# Designing a minibinder for the Clp R domain of ClpB

The target, the Clp R domain of the chaperone ClpB from Brucella suis biovar 1: IEKYTERVRGFIQSAQTFALSSGNQQFTPEHILKVLIDDDEGLAASLVERAGGRVGDVRMGLQSALEKLPKVSGGNDQLYLSQPLAKVFSLAEELASKAGDSFVTVERLLTALAMEKSAKTSEILSAAGVTPTALNRVINDMRKG

The starting binder, 68 residues long: GVIKIFAREFDGSVVKTEITLRDLRAQIRQAKRAVRRSGSDLDRKHLAFLREMETLLLNGEPFTNRPQ

The two are predicted to dock like this:
């Protein structure tokens, strides 16, 4: 958690409260992508658009996937980190390290969400026209001074 | 005051996240916008949940991942 920027930590917190309020026991990549795409500042949405993707398709795919997640009513209010999300976090940390970043940023987290095949978010983003290659290109272009 | 959220990994370890009132209010602003954009049931539930958490924090009551 210390390896993440304050902004990314805020998104993770938002995804946790969203998962809890949705009645989900599993904490999933879909929850992370949901809060990233909904953000006012629109960085993730902007990256999707710049990569040639369709943000509206991402939102539709997320809505469908989130509605299908198992819900629990009643006394169990704990979240369980899903394996796909654990893999997404590990991949994002690896991407940031290889790029020489001191912290995991929104860009690396979004790229990991697109790359990790066990995560539904890779399918959602691909169906919306977003590839990891296109994201990497856009992110590299943004970081050129 | 802070709100504590606990998440359990498969290996049994527990990850704790602390949410300040400032963080919570930022989430409320975002949740309001999400409700305006989509009006989805999940977005409305999220906003209601966050406002309940805000009330608990303002009253000095602890939150424990327990709806109802």
């Amino acid at each position: 958690i210390e390896k993440y920027t304050e902004r990314v930590r805020g998104f993770i917190q938002s995804a946790q409260t969203f998962a809890l309020s949705s009645g989900n026991q599993q904490f999933t990549p879909e929850h992370i992508l949901k809060v990233l795409i909904d953000d006012d500042e629109g960085l993730a949405a902007s990256l999707v658009e710049r990569a040639g993707g369709r943000v509206g398709d991402v939102r539709m795919g997320l809505q469908s996937a989130l509605e299908k997640l198992p819900k629990v009513s009643g006394g169990n209010d704990q979240l369980y980190l899903s394996q796909p999300l654990a893999k997404v976090f590990s991949l994002a940390e690896e991407l940031a390290s290889k790029a020489g970043d001191s912290f995991v940023t929104v860009e690396r987290l979004l790229t990991a969400l697109a790359m990790e095949k066990s995560a539904k978010t890779s399918e959602i983003l691909s169906a919306a026209g977003v590839t990891p290659t296109a994201l990497n290109r856009v992110i590299n272009d943004m970081r050129k001074g | 005051g802070v709100i504590k959220i606990f998440a359990r990994e498969f290996d049994g370890s527990v990850v704790k996240t602390e949410i300040t009132l400032r963080d919570l209010r930022a989430q409320i602003r975002q949740a309001k916008r999400a409700v305006r954009r989509s009006g989805s049931d999940l977005d409305r539930k999220h906003l209601a949940f966050l406002r309940e958490m805000e009330t608990l924090l303002l009253n000095g009551e602890p939150f424990t991942n327990r709806p109802q």

The binder's first strand pairs with the backbone of target L79 and L81, while its second lies against target Q13 and Q16. Its helices cover the target helix around T17 and reach a charged patch containing target K34, D38 and D40.

All structures and outcomes here are computed, and none has been tested by experiment. Each candidate makes one or more swaps in the reference, the best binder so far.

## 1. Q30N

Binder Q30, in the first helix, touches target D40 and hydrogen-bonds to its backbone. Is Q30N enhancing, neutral or detrimental for modelled affinity?

Prediction: Neutral, so the reference stays. The shorter amide keeps those contacts and adds a hydrogen bond to target D39, so either length seems to suit this loop.

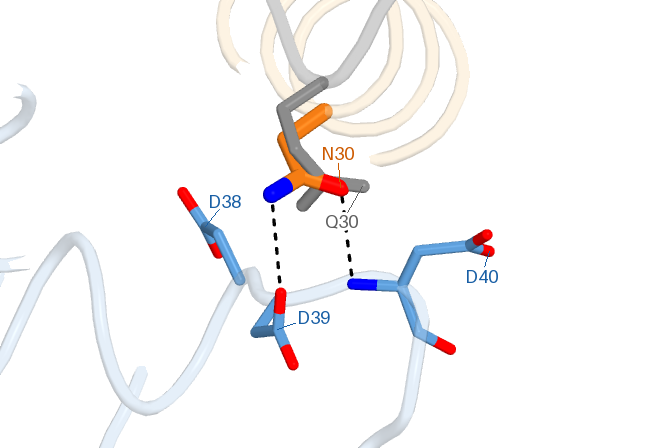
Q30N beside target D38, D39 and D40, with the old side chain gray, the new one orange and target residues blue. Throughout, dashed lines are the polar contacts of just the one model drawn; only those that persist from model to model count as bonds in the text.

## 2. N65S

Binder loop residue N65 touches target L20 and D77, hydrogen-bonding to the latter's backbone. Is N65S a help, a hindrance or neither?

Prediction: Neither, and it is not kept. Serine lies along target G75 to D77 and bonds to the N76 and D77 backbone, apparently filling the same polar role.

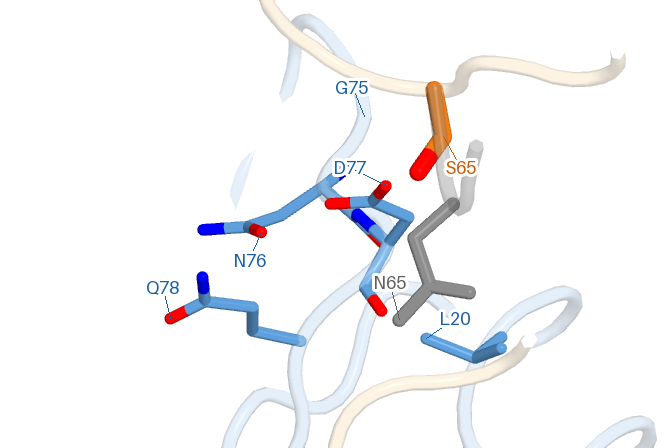
N65S with target L20 and G75 through Q78.

## 3. D23S

Binder D23, in the first helix, grazes target Q13. Is D23S an improvement or a regression?

Prediction: Neither; it performs on par and is set aside. Serine hydrogen-bonds to target Q13, which may merely replace a bond to water.

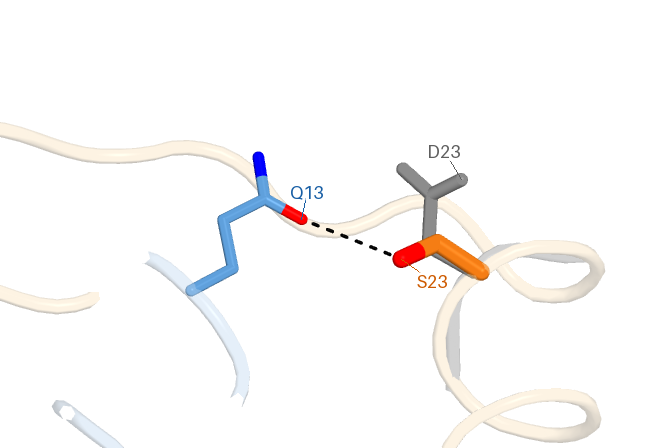
D23S beside target Q13.

## 4. F6I

Binder F6, on the first strand, only brushes target L79. Is F6I an upgrade?

Prediction: No, more of a sidegrade, and the reference stands. Isoleucine hardly reaches target D77 and L79, suggesting that neither side chain contributes much.

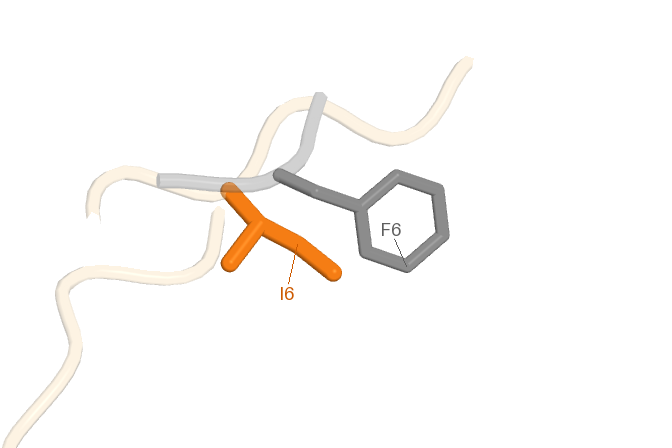
F6I, with no target residue close enough to draw.

## 5. F10D

Binder F10 sits in a loop against target Q83. How would you classify F10D: enhancing, neutral or detrimental?

Prediction: Neutral, so it is not adopted. Aspartate hydrogen-bonds to target Q83, seemingly an even trade for the ring's contact.

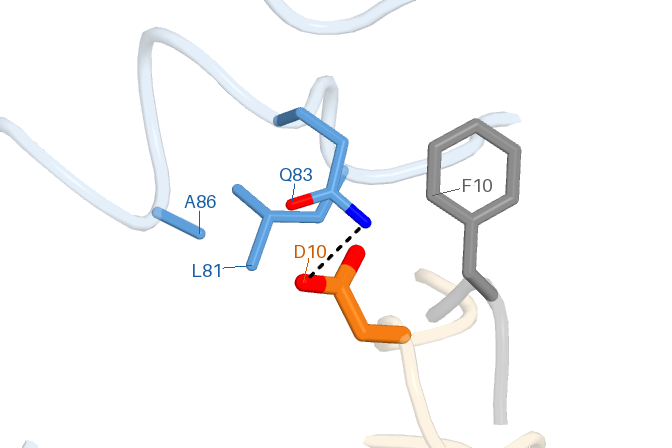
F10D with target L81, Q83 and A86.

## 6. Q27M

Binder Q27, in the first helix, rests against target S14 and hydrogen-bonds to target T17. What is your verdict on Q27M: help, hindrance or neither?

Prediction: A slight hindrance, and it is dropped. Methionine touches target Q13 and S14 but cannot replace the amide's bond to target T17, the likely cost.

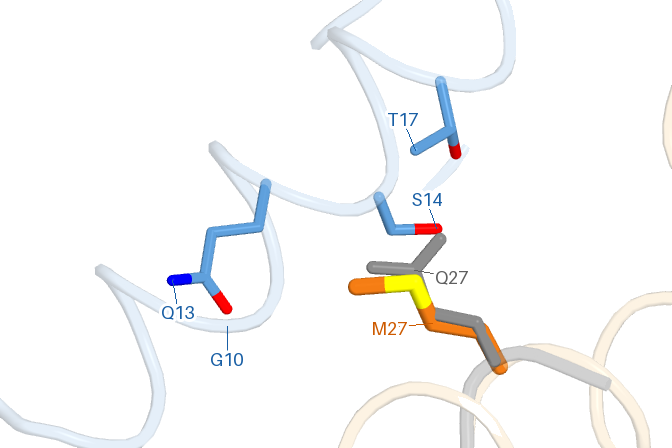
Q27M with target Q13, S14 and T17.

## 7. I19L and Q27T

Binder I19, on the second strand, leans on target Q13, while binder Q27 meets target S14 and T17. Is I19L with Q27T an improvement or a regression?

Prediction: A regression, so neither is kept. Leucine still touches target Q13; threonine bonds to target S14 but loses target T17. Shorter reach at position 27 may be responsible, though the two effects cannot be separated.

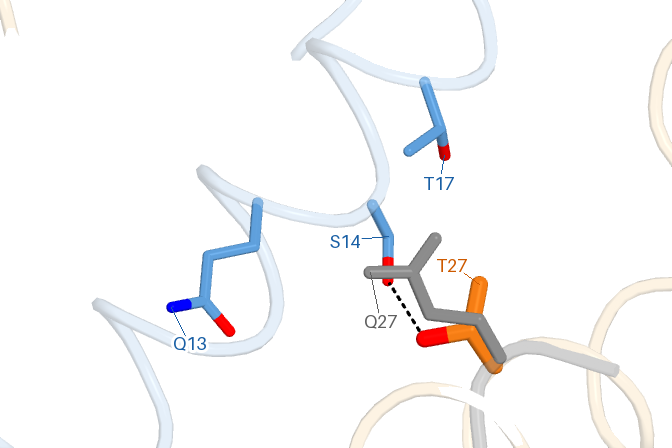
Q27T with target Q13, S14 and T17.

## 8. N65F

Binder N65 links its loop to target L20 and the D77 backbone. Is N65F an upgrade?

Prediction: No, a slight downgrade, and the reference holds. Phenylalanine finds no lasting contact. Binder R66 gains a salt bridge to target D77, but this apparently does not offset the losses, which include a backbone bond between binder R8 and target L81.

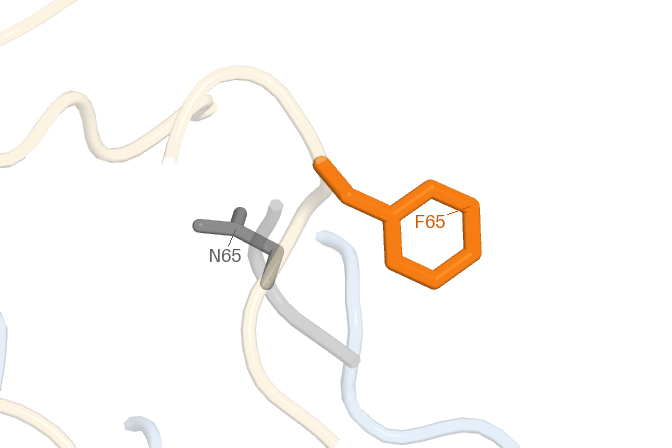
N65F, with the old binder laid onto the new pose and no target residue near enough to draw.

## 9. Q27S and Q30R

In the first helix, binder Q27 bonds to target T17, and binder Q30 to the backbone of target D40. Are Q27S and Q30R together enhancing, neutral or detrimental?

Prediction: Detrimental, and both are dropped. Each new residue bonds to target S14, and arginine also touches target F11 and D39. The original bonds disappear, as does the salt bridge from binder R33 to target D40. These losses probably matter, but neither swap can be blamed alone.

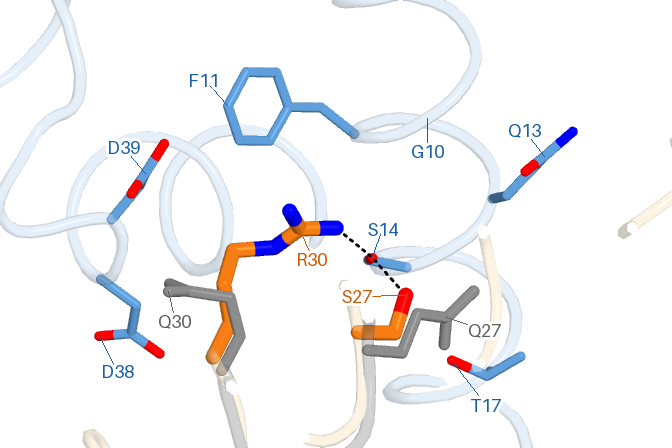
Q27S and Q30R with target residues including F11, S14, T17 and D39.

## 10. I19K

Binder I19 sets a branched, nonpolar side chain against target Q13. Does I19K help, hinder or do neither?

Prediction: It hinders greatly and is discarded. Lysine forms a salt bridge with target E6, the pose shifts, and binder R8 loses its backbone bond to target L79. A charge here seems to disturb the fit by more than the bridge repays.

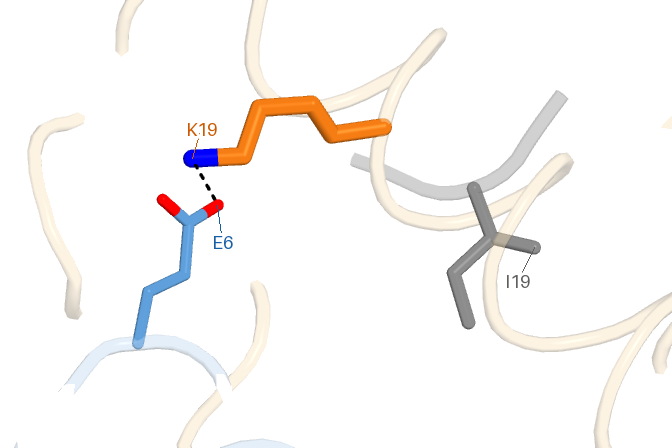
I19K beside target E6, with the old binder laid onto the new pose.

## 11. I19S

Binder I19 again starts against target Q13. Is I19S an improvement or a regression over the reference?

Prediction: A regression, so isoleucine stays. Serine hydrogen-bonds to target Q13, but the backbone of binder E18 loses its own bond to that residue. Together with the lysine result, this suggests that nonpolar bulk helps seat the second strand.

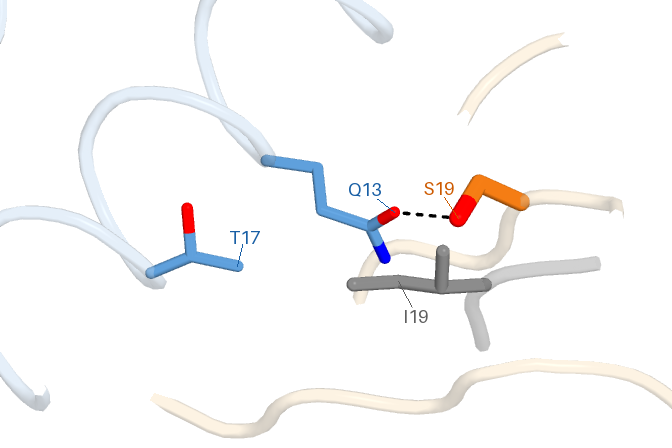
I19S with target Q13 and T17.

## 12. R8H and R66N

Binder R8, on the first strand, pairs with the backbone of target L79 and L81, bonds to Q78 and lies against Y80. Binder loop residue R66 skims target D77. Is R8H with R66N an upgrade?

Prediction: No, a large downgrade, and neither is retained. The binder adopts a different pose, with histidine touching target Q13 and bonding to Q16, while asparagine has no stable partner. Losing the strand pairing at position 8 is a plausible cause, although neither swap is tested alone.

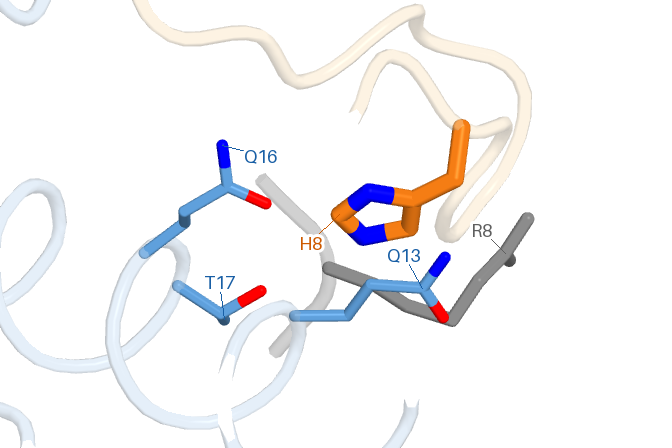
R8H with target Q13, Q16 and T17, the old binder laid onto the new pose.

## 13. D23E and N65P

Binder D23 scarcely meets target Q13, while binder N65 touches target L20 and bonds to the D77 backbone. Is D23E with N65P enhancing, neutral or detrimental?

Prediction: Slightly detrimental, leaving the reference unchanged. Glutamate bonds to target Q13. Proline touches target N76 and D77 but cannot donate a hydrogen bond. That explanation would fit the serine and phenylalanine results, though D23E may contribute.

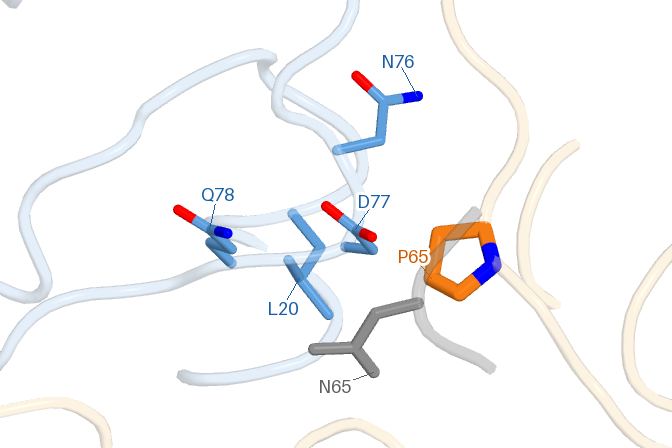
N65P with target L20, N76, D77 and Q78.

## 14. R37Q

Binder R37, in the first helix, forms a salt bridge with target D38 while lying against the similarly charged target R59. Is R37Q a help, a hindrance or neither?

Prediction: A hindrance, so arginine stays. Glutamine loses the bridge and only grazes target R59. The attraction to target D38 probably outweighs the nearby repulsion.

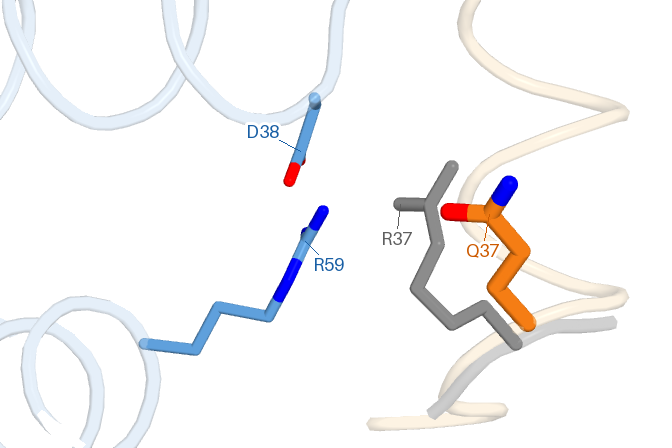
R37Q with target D38 and R59.

## 15. F49L

Binder F49, in the second helix, covers target T17, L20 and S21. Is F49L an improvement or a regression?

Prediction: A slight improvement, and this becomes the reference. Leucine keeps target L20 and S21 but gives up target T17. A smaller nonpolar group may fit more comfortably, though the contacts alone do not explain the gain.

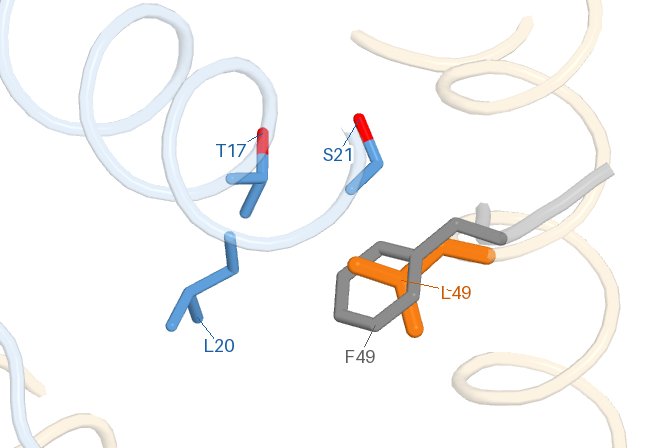
F49L with target T17, L20 and S21.

## 16. G1N and F10P

Binder G1, at the chain's start, has no regular target partner, and binder loop residue F10 now only brushes target Q83. Is G1N with F10P an upgrade?

Prediction: Yes, an upgrade, and both swaps join the reference. Asparagine also lacks a steady partner, while proline nestles against target L81 and A86 and may stiffen the loop. Proline is the likelier contributor, but no candidate isolates it.

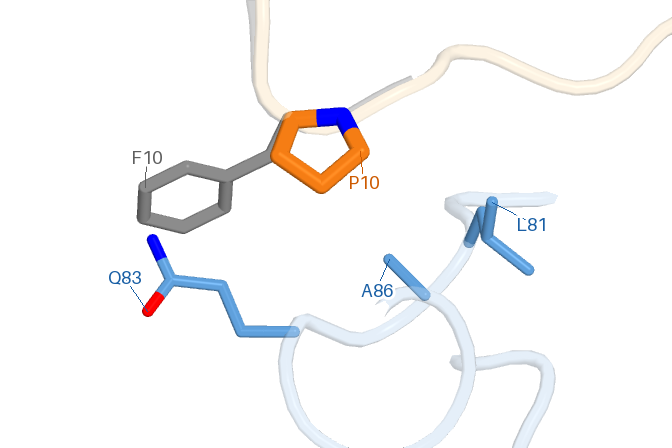
F10P with target L81, Q83 and A86.

## 17. A7L

Binder A7, on the first strand, touches target L79. Is A7L enhancing, neutral or detrimental for modelled affinity?

Prediction: Slightly enhancing, and it is carried forward. Leucine reaches target F27, L79, Y80 and L81, probably filling this largely hydrophobic patch better than a methyl group can.

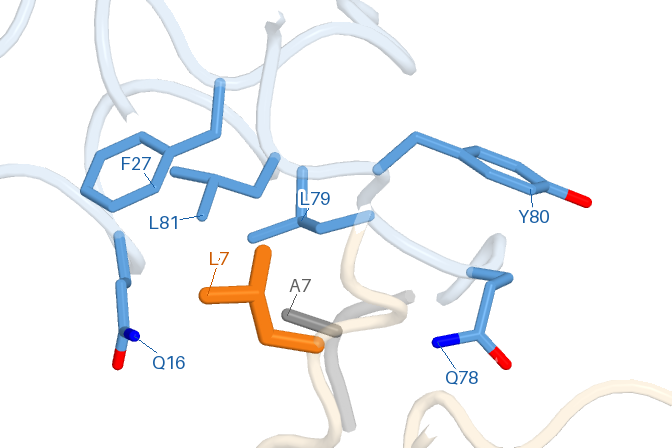
A7L with target residues including F27, L79, Y80 and L81.

## 18. I5V

Binder I5, on the same strand, rests against target Q16 and L20. What is your verdict on I5V: help, hindrance or neither?

Prediction: Neither, really, so isoleucine remains. Valine retains only target L20, suggesting that this position's contact with target Q16 is dispensable.

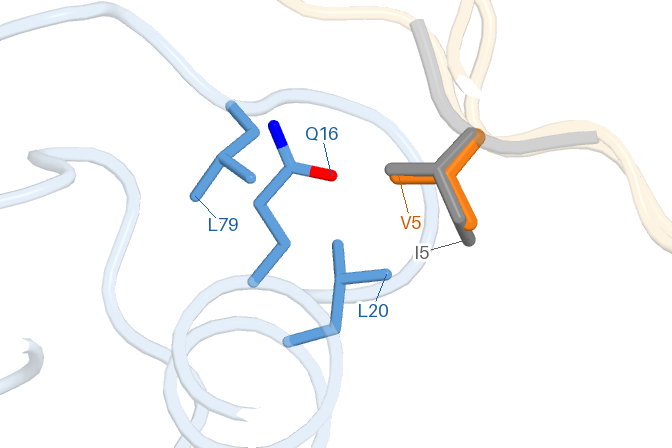
I5V with target Q16, L20 and L79.

## 19. L7W

Binder L7 lies against target F27 and L79 through L81. Is L7W an improvement or a regression?

Prediction: Neither; it performs on par, and leucine stays. Tryptophan keeps target F27 and L79 and exchanges Y80 and L81 for target I1, I12 and Q16. The extra bulk appears to relocate contact without a net benefit.

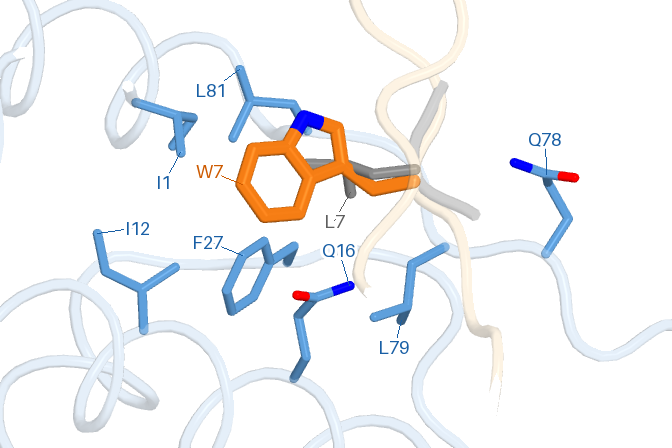
L7W with target residues including I1, I12, Q16, F27 and L79.

## The overall best design

Candidate 17 carries G1N, A7L, F10P and F49L. It is predicted to bind far better than the starting design, and its interface is modelled with confidence.

Its sequence: NVIKIFLREPDGSVVKTEITLRDLRAQIRQAKRAVRRSGSDLDRKHLALLREMETLLLNGEPFTNRPQ

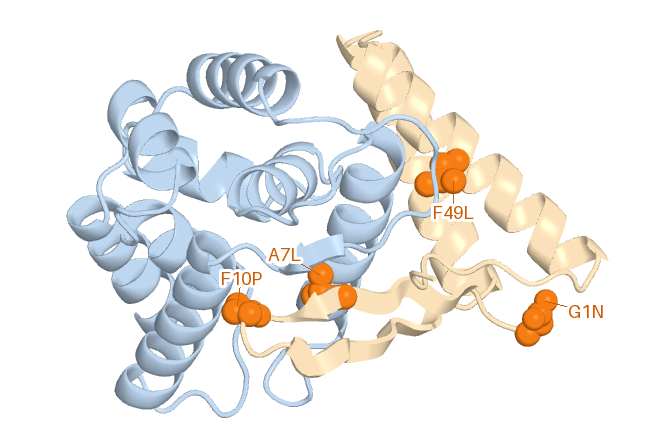
The final complex, with the target pale blue, the binder pale orange and side chains that differ from the start as orange spheres.

## What this target wants

The predictions favor a binder strand paired with target L79 and L81 through binder R8. Beside it, they favor a sizeable hydrophobic residue at position 7, where leucine is enough, and probably proline at 10. Position 5 accepts isoleucine or valine.

Along the target helix, they favor nonpolar isoleucine at binder position 19, glutamine at 27 to reach target T17, and leucine slightly over phenylalanine at 49. Binder L42, H46, L50 and M53 also line this helix, and binder D43 pairs with target K34, but none of these is varied.

At the acidic patch, the favored design keeps binder R37 paired with target D38 and binder R33 with target D40, while either amide serves at position 30. Binder position 65 does best with a small polar side chain that can bond to the backbone around target D77.

The predictions argue against lysine or serine at binder position 19, losing the amide at 27, removing the charge at 37, and side chains unable to hydrogen-bond at 65. They also discourage gaining a new hydrogen bond or salt bridge at the expense of the strand pairing that appears to hold the pose.